Student: What are the two sequences?

Tutor: The target is a bacterial glycosyltransferase family 2 protein: MTDIVSLDEGYSTTRLIFNDKCLMLNEDNSQFNIENSTSKKGGLRTKGYFKKSFDDKPLISIITVVFNGEKYLEDTIQSVINQTYGNVEYIIIDGGSTDATLDIIKKYEDKIDYWVSEKDRGIYDAMNKGIDVASGVWINFMNAGDSFYDEKVLKNIFYRKSFENIDVIYGDHNVIYPSKTRIAKAGMIKNIWKGSQFCHQASFISSKVHKENKFNLSNRIGADFEFFYKLYSLGRSFRYIDLIIANYSAGGLSDIKRVDSIVGWWNVVEKDTKVNLYYIWIILKEIFKGWVKKFVKY

The starting design is an 84-residue minibinder: EEYVTVSVRFEEGPYSMDPEDLETLEDLVDDDDLDDLLDKFLAENMDFDIEEGGDGKVIITFTFTLGKNKRKMRLTIKMRKRED

A model of the two together, with the target as the first chain:
């Protein structure tokens, strides 16, 4: 693990991760009971309570992925359980956290439809686990550290509205800086060859399509971008909704990590002279921006 | 099948800048609404040269000029077939 705070500040899901090797300072391997009596899963579904989808009130599966998220998880949970739209299946996939994350999950267990805790191979592995257990007709990822824009988001999208023949719904997001906020408008899907056009938490994917198209775990940086690029290339339908769907907390990252993300996108897209010149240019821009910032005292 | 790697090397250390020039550049690089203006600024103040380095390498040298100051950046781009 690197000290990654954000993989894509504008258009992708972020997961706040401290250096995994710093977490290796907790080297106590004797703490695990391989087959202990303590539950490693829970929620309403494990007690026999199952929700159903209806034509006028579709069941929306919201998946939160978390690993050592004691500082951020509770706000994410609150943003989900406080939605005024009620037909939500809330799923939490924990990557085997060693901090207070499980205590927080258990605190809200009566509001969580399903949760499981087990070691994973990174964020996309956890997301795929969430897809496998989702039973709603739409899937959204609201990972620890992310949140819905406000309590009316799901209602404004789904109440008395039909999205027949739409595979992906997406909208705008709100970027939160320490001293200000900024609305980031989603781009046009035809421009997806230029990189992400919307942030992952600001999208809803048809469950049928997502179960047929899982995240590629070999792409550790941009499997979400790769997923949407593949869907677009297959002719799947995308619907822009002029609504602010999610909040994104901006974090400072080195400019080399932004370049790594852009190279990751470049490696996903179909390449020709136009595409290659575009990516060379935006990489140059990011390097130049980083160079200028080295002269800034702040 | 093919993948891209990028490496960057600055050939010289940072140049000094007038404080007024730095403030203008800082605003330009920090404001996403000014991205088209940044594109124009860079296109007007940068030269580039392309070399083939063999074995699928392309070396692009960018020279940025602001007033009398110059800075060189060298990008090495390599496209390879995966595991051939």

Student: Where do they meet?

Tutor: Mainly along the target's C-terminal helices. Trp281, Leu284, Ile287, Phe288, Trp291, Val292 and Phe295 form a hydrophobic face, bordered by Lys285 and Lys289, while Trp266, Asn267 and Lys271 meet the binder's first strand. Residues numbered up to 84 here are the binder's, and higher numbers are the target's. Every structure and outcome comes from a prediction model, and none is measured in an assay.

Student: The first step is M17A/L75M. What do the old residues touch?

Tutor: Met17, in a loop, rests on the target's Trp291 and Phe295, and Leu75, on strand 4, grazes Ile283 and Ile287. Predicted affinity is about unchanged, so the starting design remains the current lead. Ala17 keeps no stable contact, while Met75 reaches Leu284. A loss and a gain may cancel, or neither may matter much.

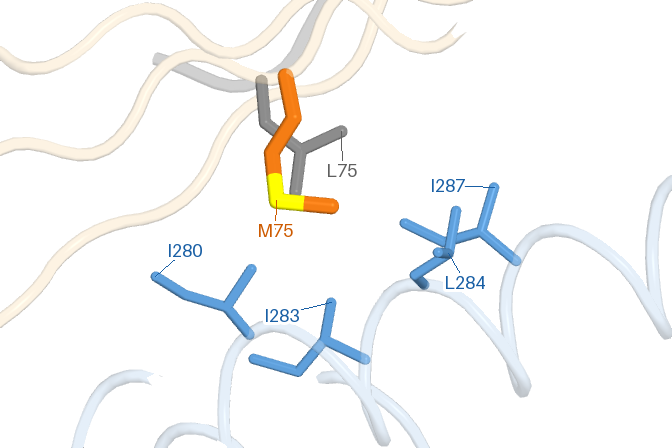
L75M beside Ile280, Ile283, Leu284 and Ile287, with the old side chain gray, the new one orange and the target's residues blue. Dashes in these pictures mark polar contacts in a single prediction; a bond that most other predictions lack is treated as absent in the text.

Student: What about F10I/R71L/M73I, all on strands?

Tutor: Phe10 lies against Ile287 and Trp291, Arg71 against Trp291, and Met73 only brushes Leu284 and Ile287. The calculation favors this design, and all three swaps enter the current lead. Ile10 keeps only Ile287, but Leu71 meets both Phe288 and Trp291, and Ile73 settles onto Leu284 and Ile287. Branched hydrophobic side chains probably suit this oily face better than a charged arginine or flexible methionine, though no single swap can take the credit.

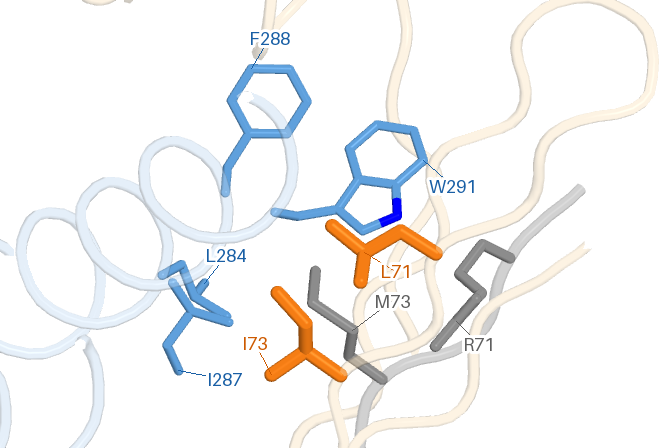
M73I and R71L with the target's Leu284, Ile287, Phe288 and Trp291.

Student: How does V4A/L42I fare?

Tutor: Val4, on strand 1, touches Trp266 and Lys271, and its backbone hydrogen-bonds to Asn267. Leu42, in helix 2, contacts Trp281, Lys285 and Phe288. The pair is expected to hurt. Ala4 retains Trp266 and the hydrogen bond but loses Lys271, while Ile42 has leucine's partners. The smaller alanine may cover too little surface, or isoleucine's branch near the backbone may sit poorly in a helix.

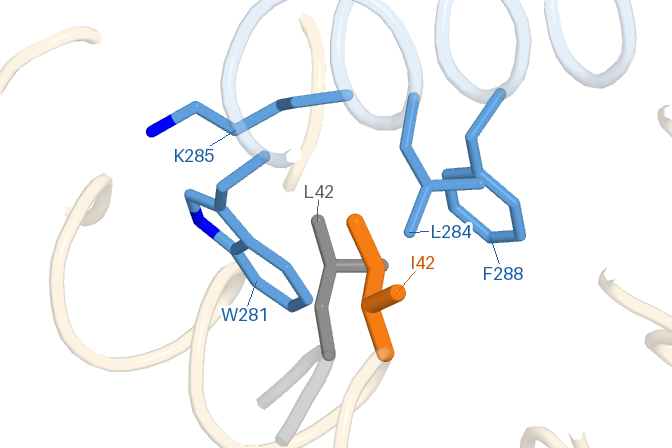
L42I among the target's Trp281, Leu284, Lys285 and Phe288.

Student: And I10L/M46P?

Tutor: In the current lead, Ile10 touches Ile287 and Met46, on strand 2, touches Phe288. The variant is inferior by the score. Leu10 hardly reaches Ile287, Pro46 has no lasting contact, and the binder's Val29 comes away from the target. Proline lacks a backbone NH and could distort the strand, and leucine generally suits strands less well than isoleucine.

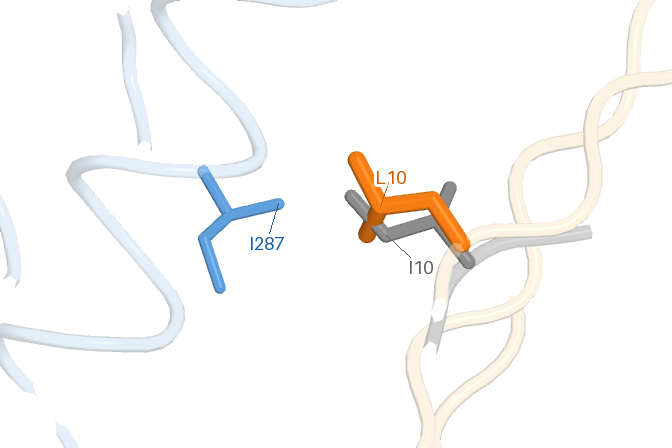
I10L beside the target's Ile287.

Student: What happens with M17I/D30W/L75W?

Tutor: Met17 sits on Trp291 and Phe295, Asp30 in helix 1 skims Lys180 and Lys293, and Leu75 meets Ile283 and Leu284. Predicted affinity decreases. Yet Ile17 keeps its partners, Trp30 leans on Lys293, and Trp75 spreads over Ile280, Ile283, Leu284 and Ile287. Since Leu71 loses Phe288 and Ile73 loses Leu284, the bulky ring at 75 may crowd its neighbors off the target.

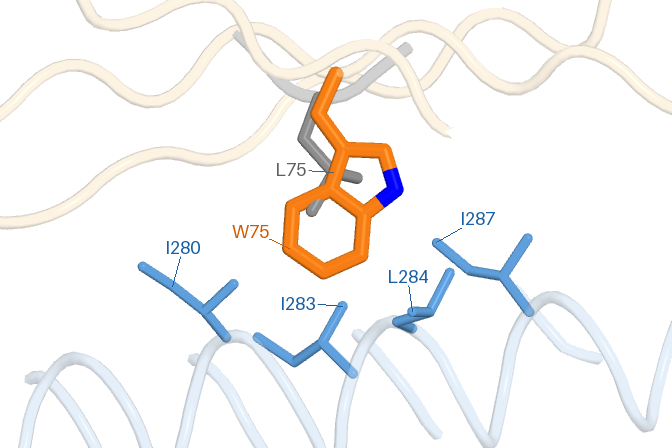
L75W with the target's Ile280, Ile283, Leu284 and Ile287.

Student: D35W/D39V replaces two acids in helix 2. What do they contact?

Tutor: Asp35 forms salt bridges with Lys285 and Lys289. Asp39 also pairs with Lys285, and both touches and hydrogen-bonds to Trp281. This design is far less likely to bind, by the model. Trp35 lies against Lys289 and Val39 against Trp281 and Lys285, but those salt bridges and the hydrogen bond vanish. The likely cost is leaving the target's lysines without nearby negative charge.

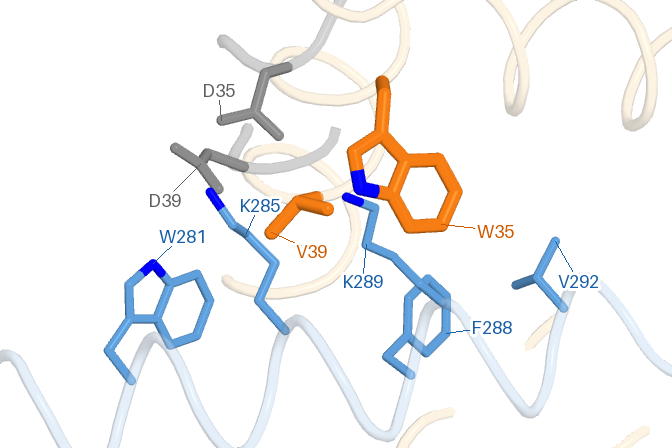
D39V and D35W near Trp281, Lys285, Phe288 and Lys289, with the old binder laid onto the new pose.

Student: What does E2S/L22A do?

Tutor: Glu2, on strand 1, makes glancing contact with Asn267 and Lys271, and Leu22, in helix 1, touches Phe295. The calculation has no real preference, so the current lead stands. Ser2 makes a backbone hydrogen bond to Lys271, and Ala22 still reaches Phe295, which suggests that a small side chain suffices there.

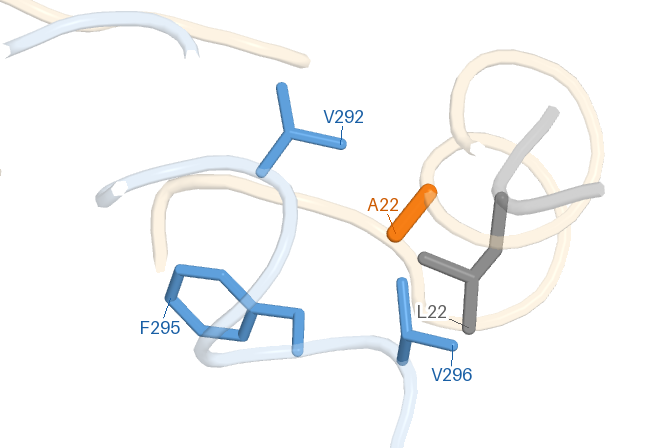
L22A with the target's Val292, Phe295 and Val296.

Student: And S16P/V29I/D39R?

Tutor: Ser16, in a loop, grazes Phe295. Val29, in helix 1, touches Phe288, Lys289 and Val292, and Asp39 engages Trp281 and Lys285. The result is about level by the score, and the swaps are not kept. Pro16 still only grazes Phe295, Ile29 adds Lys293, and Arg39 rests on Trp281 without the hydrogen bond or salt bridge. So Asp39's polar contacts seem dispensable, at least with Asp35 present and Ile29 possibly compensating.

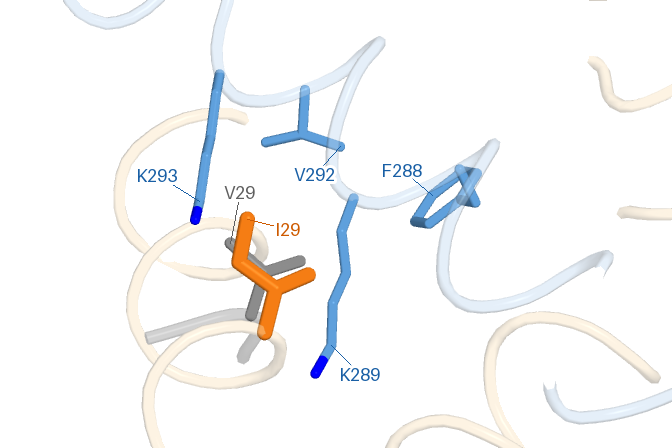
V29I with the target's Phe288, Lys289, Val292 and Lys293.

Student: How about D35Y/D39Q/F62M?

Tutor: Asp35 pairs with Lys285 and Lys289, Asp39 engages Trp281 and Lys285, and Phe62, on strand 3, covers Leu284. These swaps are disfavored by the calculation. Tyr35 hydrogen-bonds to Trp281 and touches Lys285, Gln39 lies on Trp281, and Met62 keeps Leu284. The helix 2 salt bridges disappear, as does the binder's Asp32 bridge to Arg182. Again, losing both acids is a plausible cause.

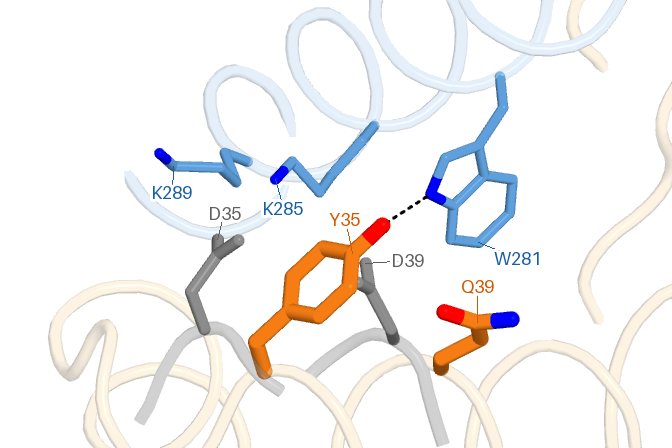
D35Y and D39Q with the target's Trp281, Lys285 and Lys289.

Student: What comes of L38F/I73T/M79K?

Tutor: Leu38, in helix 2, nestles against Lys285, Phe288 and Lys289. On strand 4, Ile73 touches Leu284 and Ile287, and Met79 brushes Lys271 and Asn276. The design is less likely to bind, by the model. The pose shifts, with Phe38 gaining Trp281 and Leu284 but leaving Lys289. Thr73 keeps only Ile287, and Lys79 has no stable partner. The larger ring may displace the binder, or polar threonine may suit its hydrophobic patch poorly.

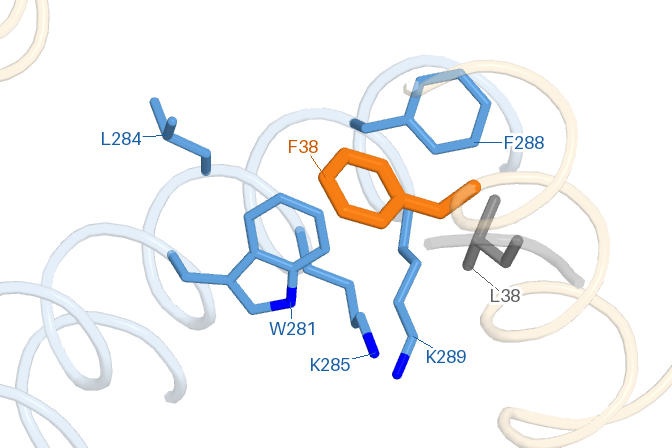
L38F with the target's Trp281, Leu284, Lys285, Phe288 and Lys289.

Student: Where does L42M/K70T land?

Tutor: Leu42 contacts Trp281, Lys285 and Phe288, while Lys70, on strand 4, just skims Trp291. Predicted affinity increases, and both swaps join the current lead. Met42 keeps leucine's partners and adds Leu284, while Thr70 has no lasting contact. The binder's Tyr15 also comes onto Trp291 and Phe295. Methionine's longer, unbranched chain may fill the space better than leucine or isoleucine, though K70T could contribute indirectly.

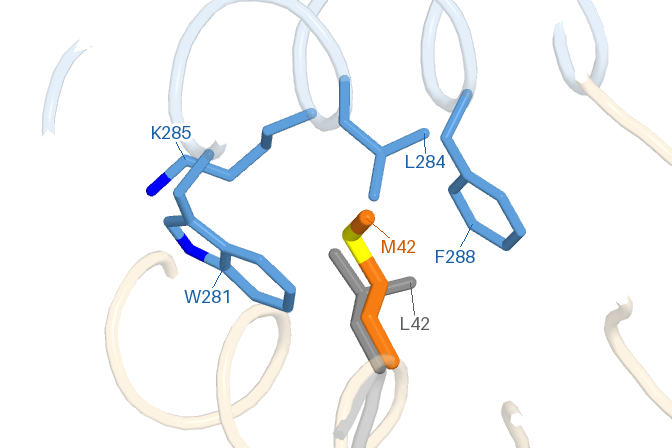
L42M among the target's Trp281, Leu284, Lys285 and Phe288.

Student: What about M17V/A43Q?

Tutor: Met17 now touches just Phe295, and Ala43, in helix 2, grazes Trp281. The pair is inferior by the score. Gln43 gains a hold on Trp281, Val17 loses its contact, and the binder's Leu66 and Met79 lose theirs too. Ala17 also lost contact without an overall penalty, so the contacts give no simple explanation.

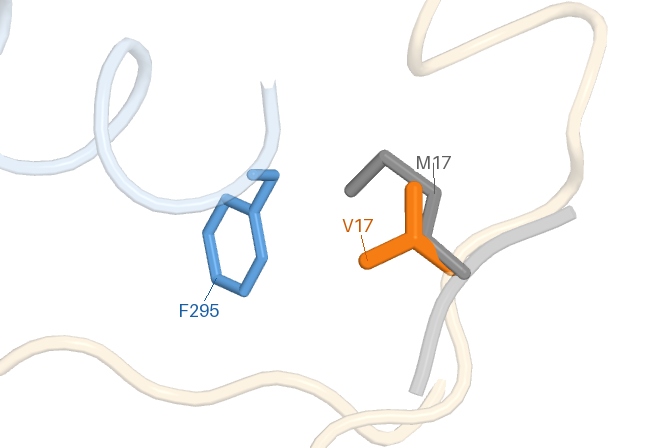
M17V near the target's Phe295.

Student: And V4Q/M46Y/L71M?

Tutor: Val4 engages Trp266, Asn267 and Lys271, Met46 now touches Trp281, and Leu71 spans Phe288 and Trp291. The combination is expected to hurt. Gln4 leaves Trp266, and its backbone hydrogen bond moves to Lys271. Tyr46 keeps Trp281, while Met71 loses Phe288. With Val6 now bonding to Asn267 and Val8 leaving Ile287, strand 1 appears to slide, perhaps because glutamine fits valine's spot poorly.

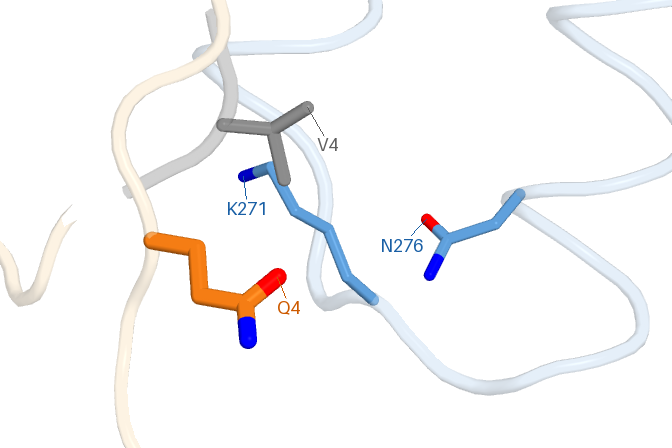
V4Q near Lys271 and Asn276, with the old binder laid onto the new pose.

Student: How does Y15W/D33T/L38F compare?

Tutor: Two are loop residues: Tyr15 lies against Trp291 and Phe295, and Asp33 forms a salt bridge with Arg182. Leu38 meets Lys285, Phe288 and Lys289. The calculation disfavors the variant. Trp15 keeps only Trp291, Thr33 loses the bridge, and Phe38 again trades Lys289 for Trp281 and Leu284. Helix 1 loses contacts at Leu25 and Val29, so the ring at 38 may be too large, although either loop swap could share the blame.

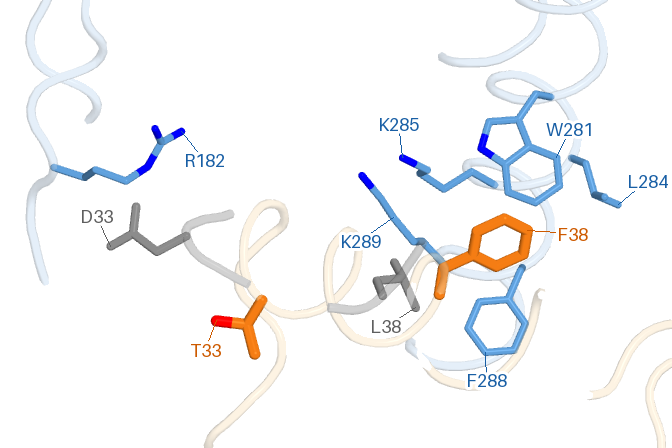
L38F and D33T with the target's Arg182, Trp281, Leu284, Lys285, Phe288 and Lys289.

Student: What of E2K/D39E?

Tutor: Glu2 brushes Asn267 and Lys271, while Asp39 has its hydrogen bond to Trp281 and salt bridge to Lys285. Predicted affinity decreases. Glu39 preserves both bonds, though it lies less closely against Lys285, and Lys2 makes a backbone hydrogen bond to Lys271. Elsewhere, Ile60 loses Ile280 and Met79 loses Trp266. Positive charge near Lys271 might be unwelcome, but the contacts don't settle the cause.

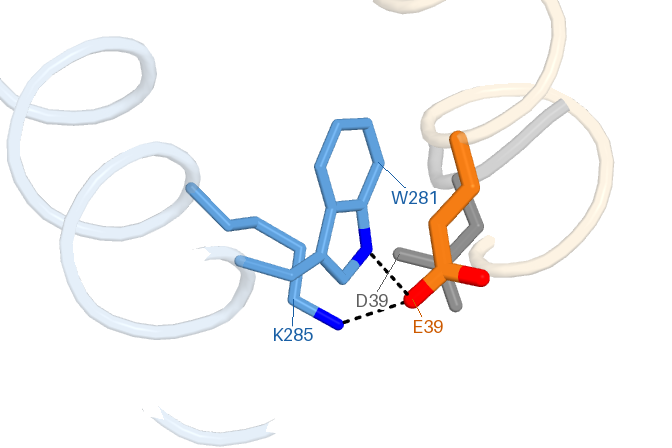
D39E with the target's Trp281 and Lys285.

Student: What happens with L38D/F41V/F64L?

Tutor: All three old residues touch Phe288. Leu38 also meets Lys285 and Lys289, Phe41 is its neighbor in helix 2, and Phe64, on strand 3, also reaches Leu284. By the model, this design is less likely to bind. Asp38 and Val41 make no stable contact, and Leu64 keeps only Phe288. The hydrophobic cover around that ring probably becomes too thin, and the new acid finds no lysine partner.

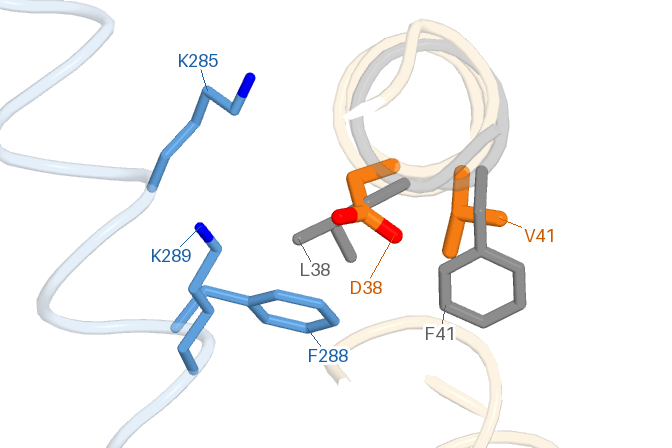
L38D and F41V with the target's Lys285, Phe288 and Lys289.

Student: And L25E/D39E?

Tutor: Leu25, in helix 1, sits against Phe288 and Val292, and Asp39 engages Trp281 and Lys285. This pair is far inferior by the score. The pose shifts, leaving Glu25 only brushing Gly251 and Arg258, and Glu39 keeps Trp281 but loses the salt bridge. D39E cost less when paired with E2K, so suspicion falls on placing a charge at 25, against hydrophobic surface.

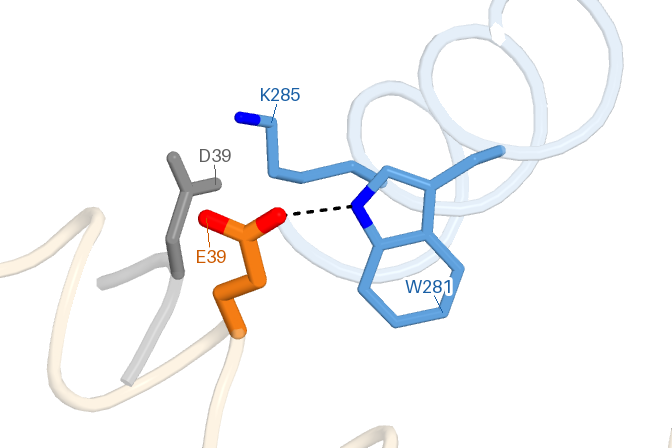
D39E beside the target's Trp281 and Lys285.

Student: Which design comes out best overall?

Tutor: The one carrying F10I/R71L/M73I and L42M/K70T. It is far more likely to bind than the start, by the model, and its predicted interface is confident. Its sequence is: EEYVTVSVRIEEGPYSMDPEDLETLEDLVDDDDLDDLLDKFMAENMDFDIEEGGDGKVIITFTFTLGKNTLKIRLTIKMRKRED

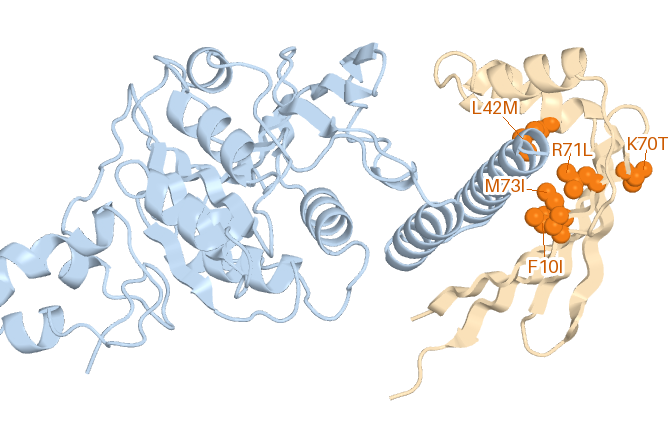
The final complex, with the target pale blue, the binder pale orange and side chains that differ from the start as orange spheres.

Student: So what does this target want from a binder?

Tutor: The predictions favor a closely fitted hydrophobic surface with acidic edges, though swaps made in groups leave individual roles uncertain. On the strands, they favor branched side chains: Val4 at the target's Trp266, Ile10 and Ile73 at Ile287, and Leu71 across Phe288 and Trp291. Around Phe288 they favor Leu25, Leu38, Phe41, Phe64 and a flexible Met42 that also reaches Leu284. At the edges, the best design keeps Asp35 and Asp39 by Lys285, Asp32 and Asp33 by Arg182, and Tyr15 on Trp291 and Phe295. Position 22 appears tolerant of a smaller side chain.

The predictions point away from charge at 25 or 38, removing both helix 2 acids, polar residues at 4 or 73, proline at 46, and bulky rings at 38 or 75, even where those rings touch more of the target.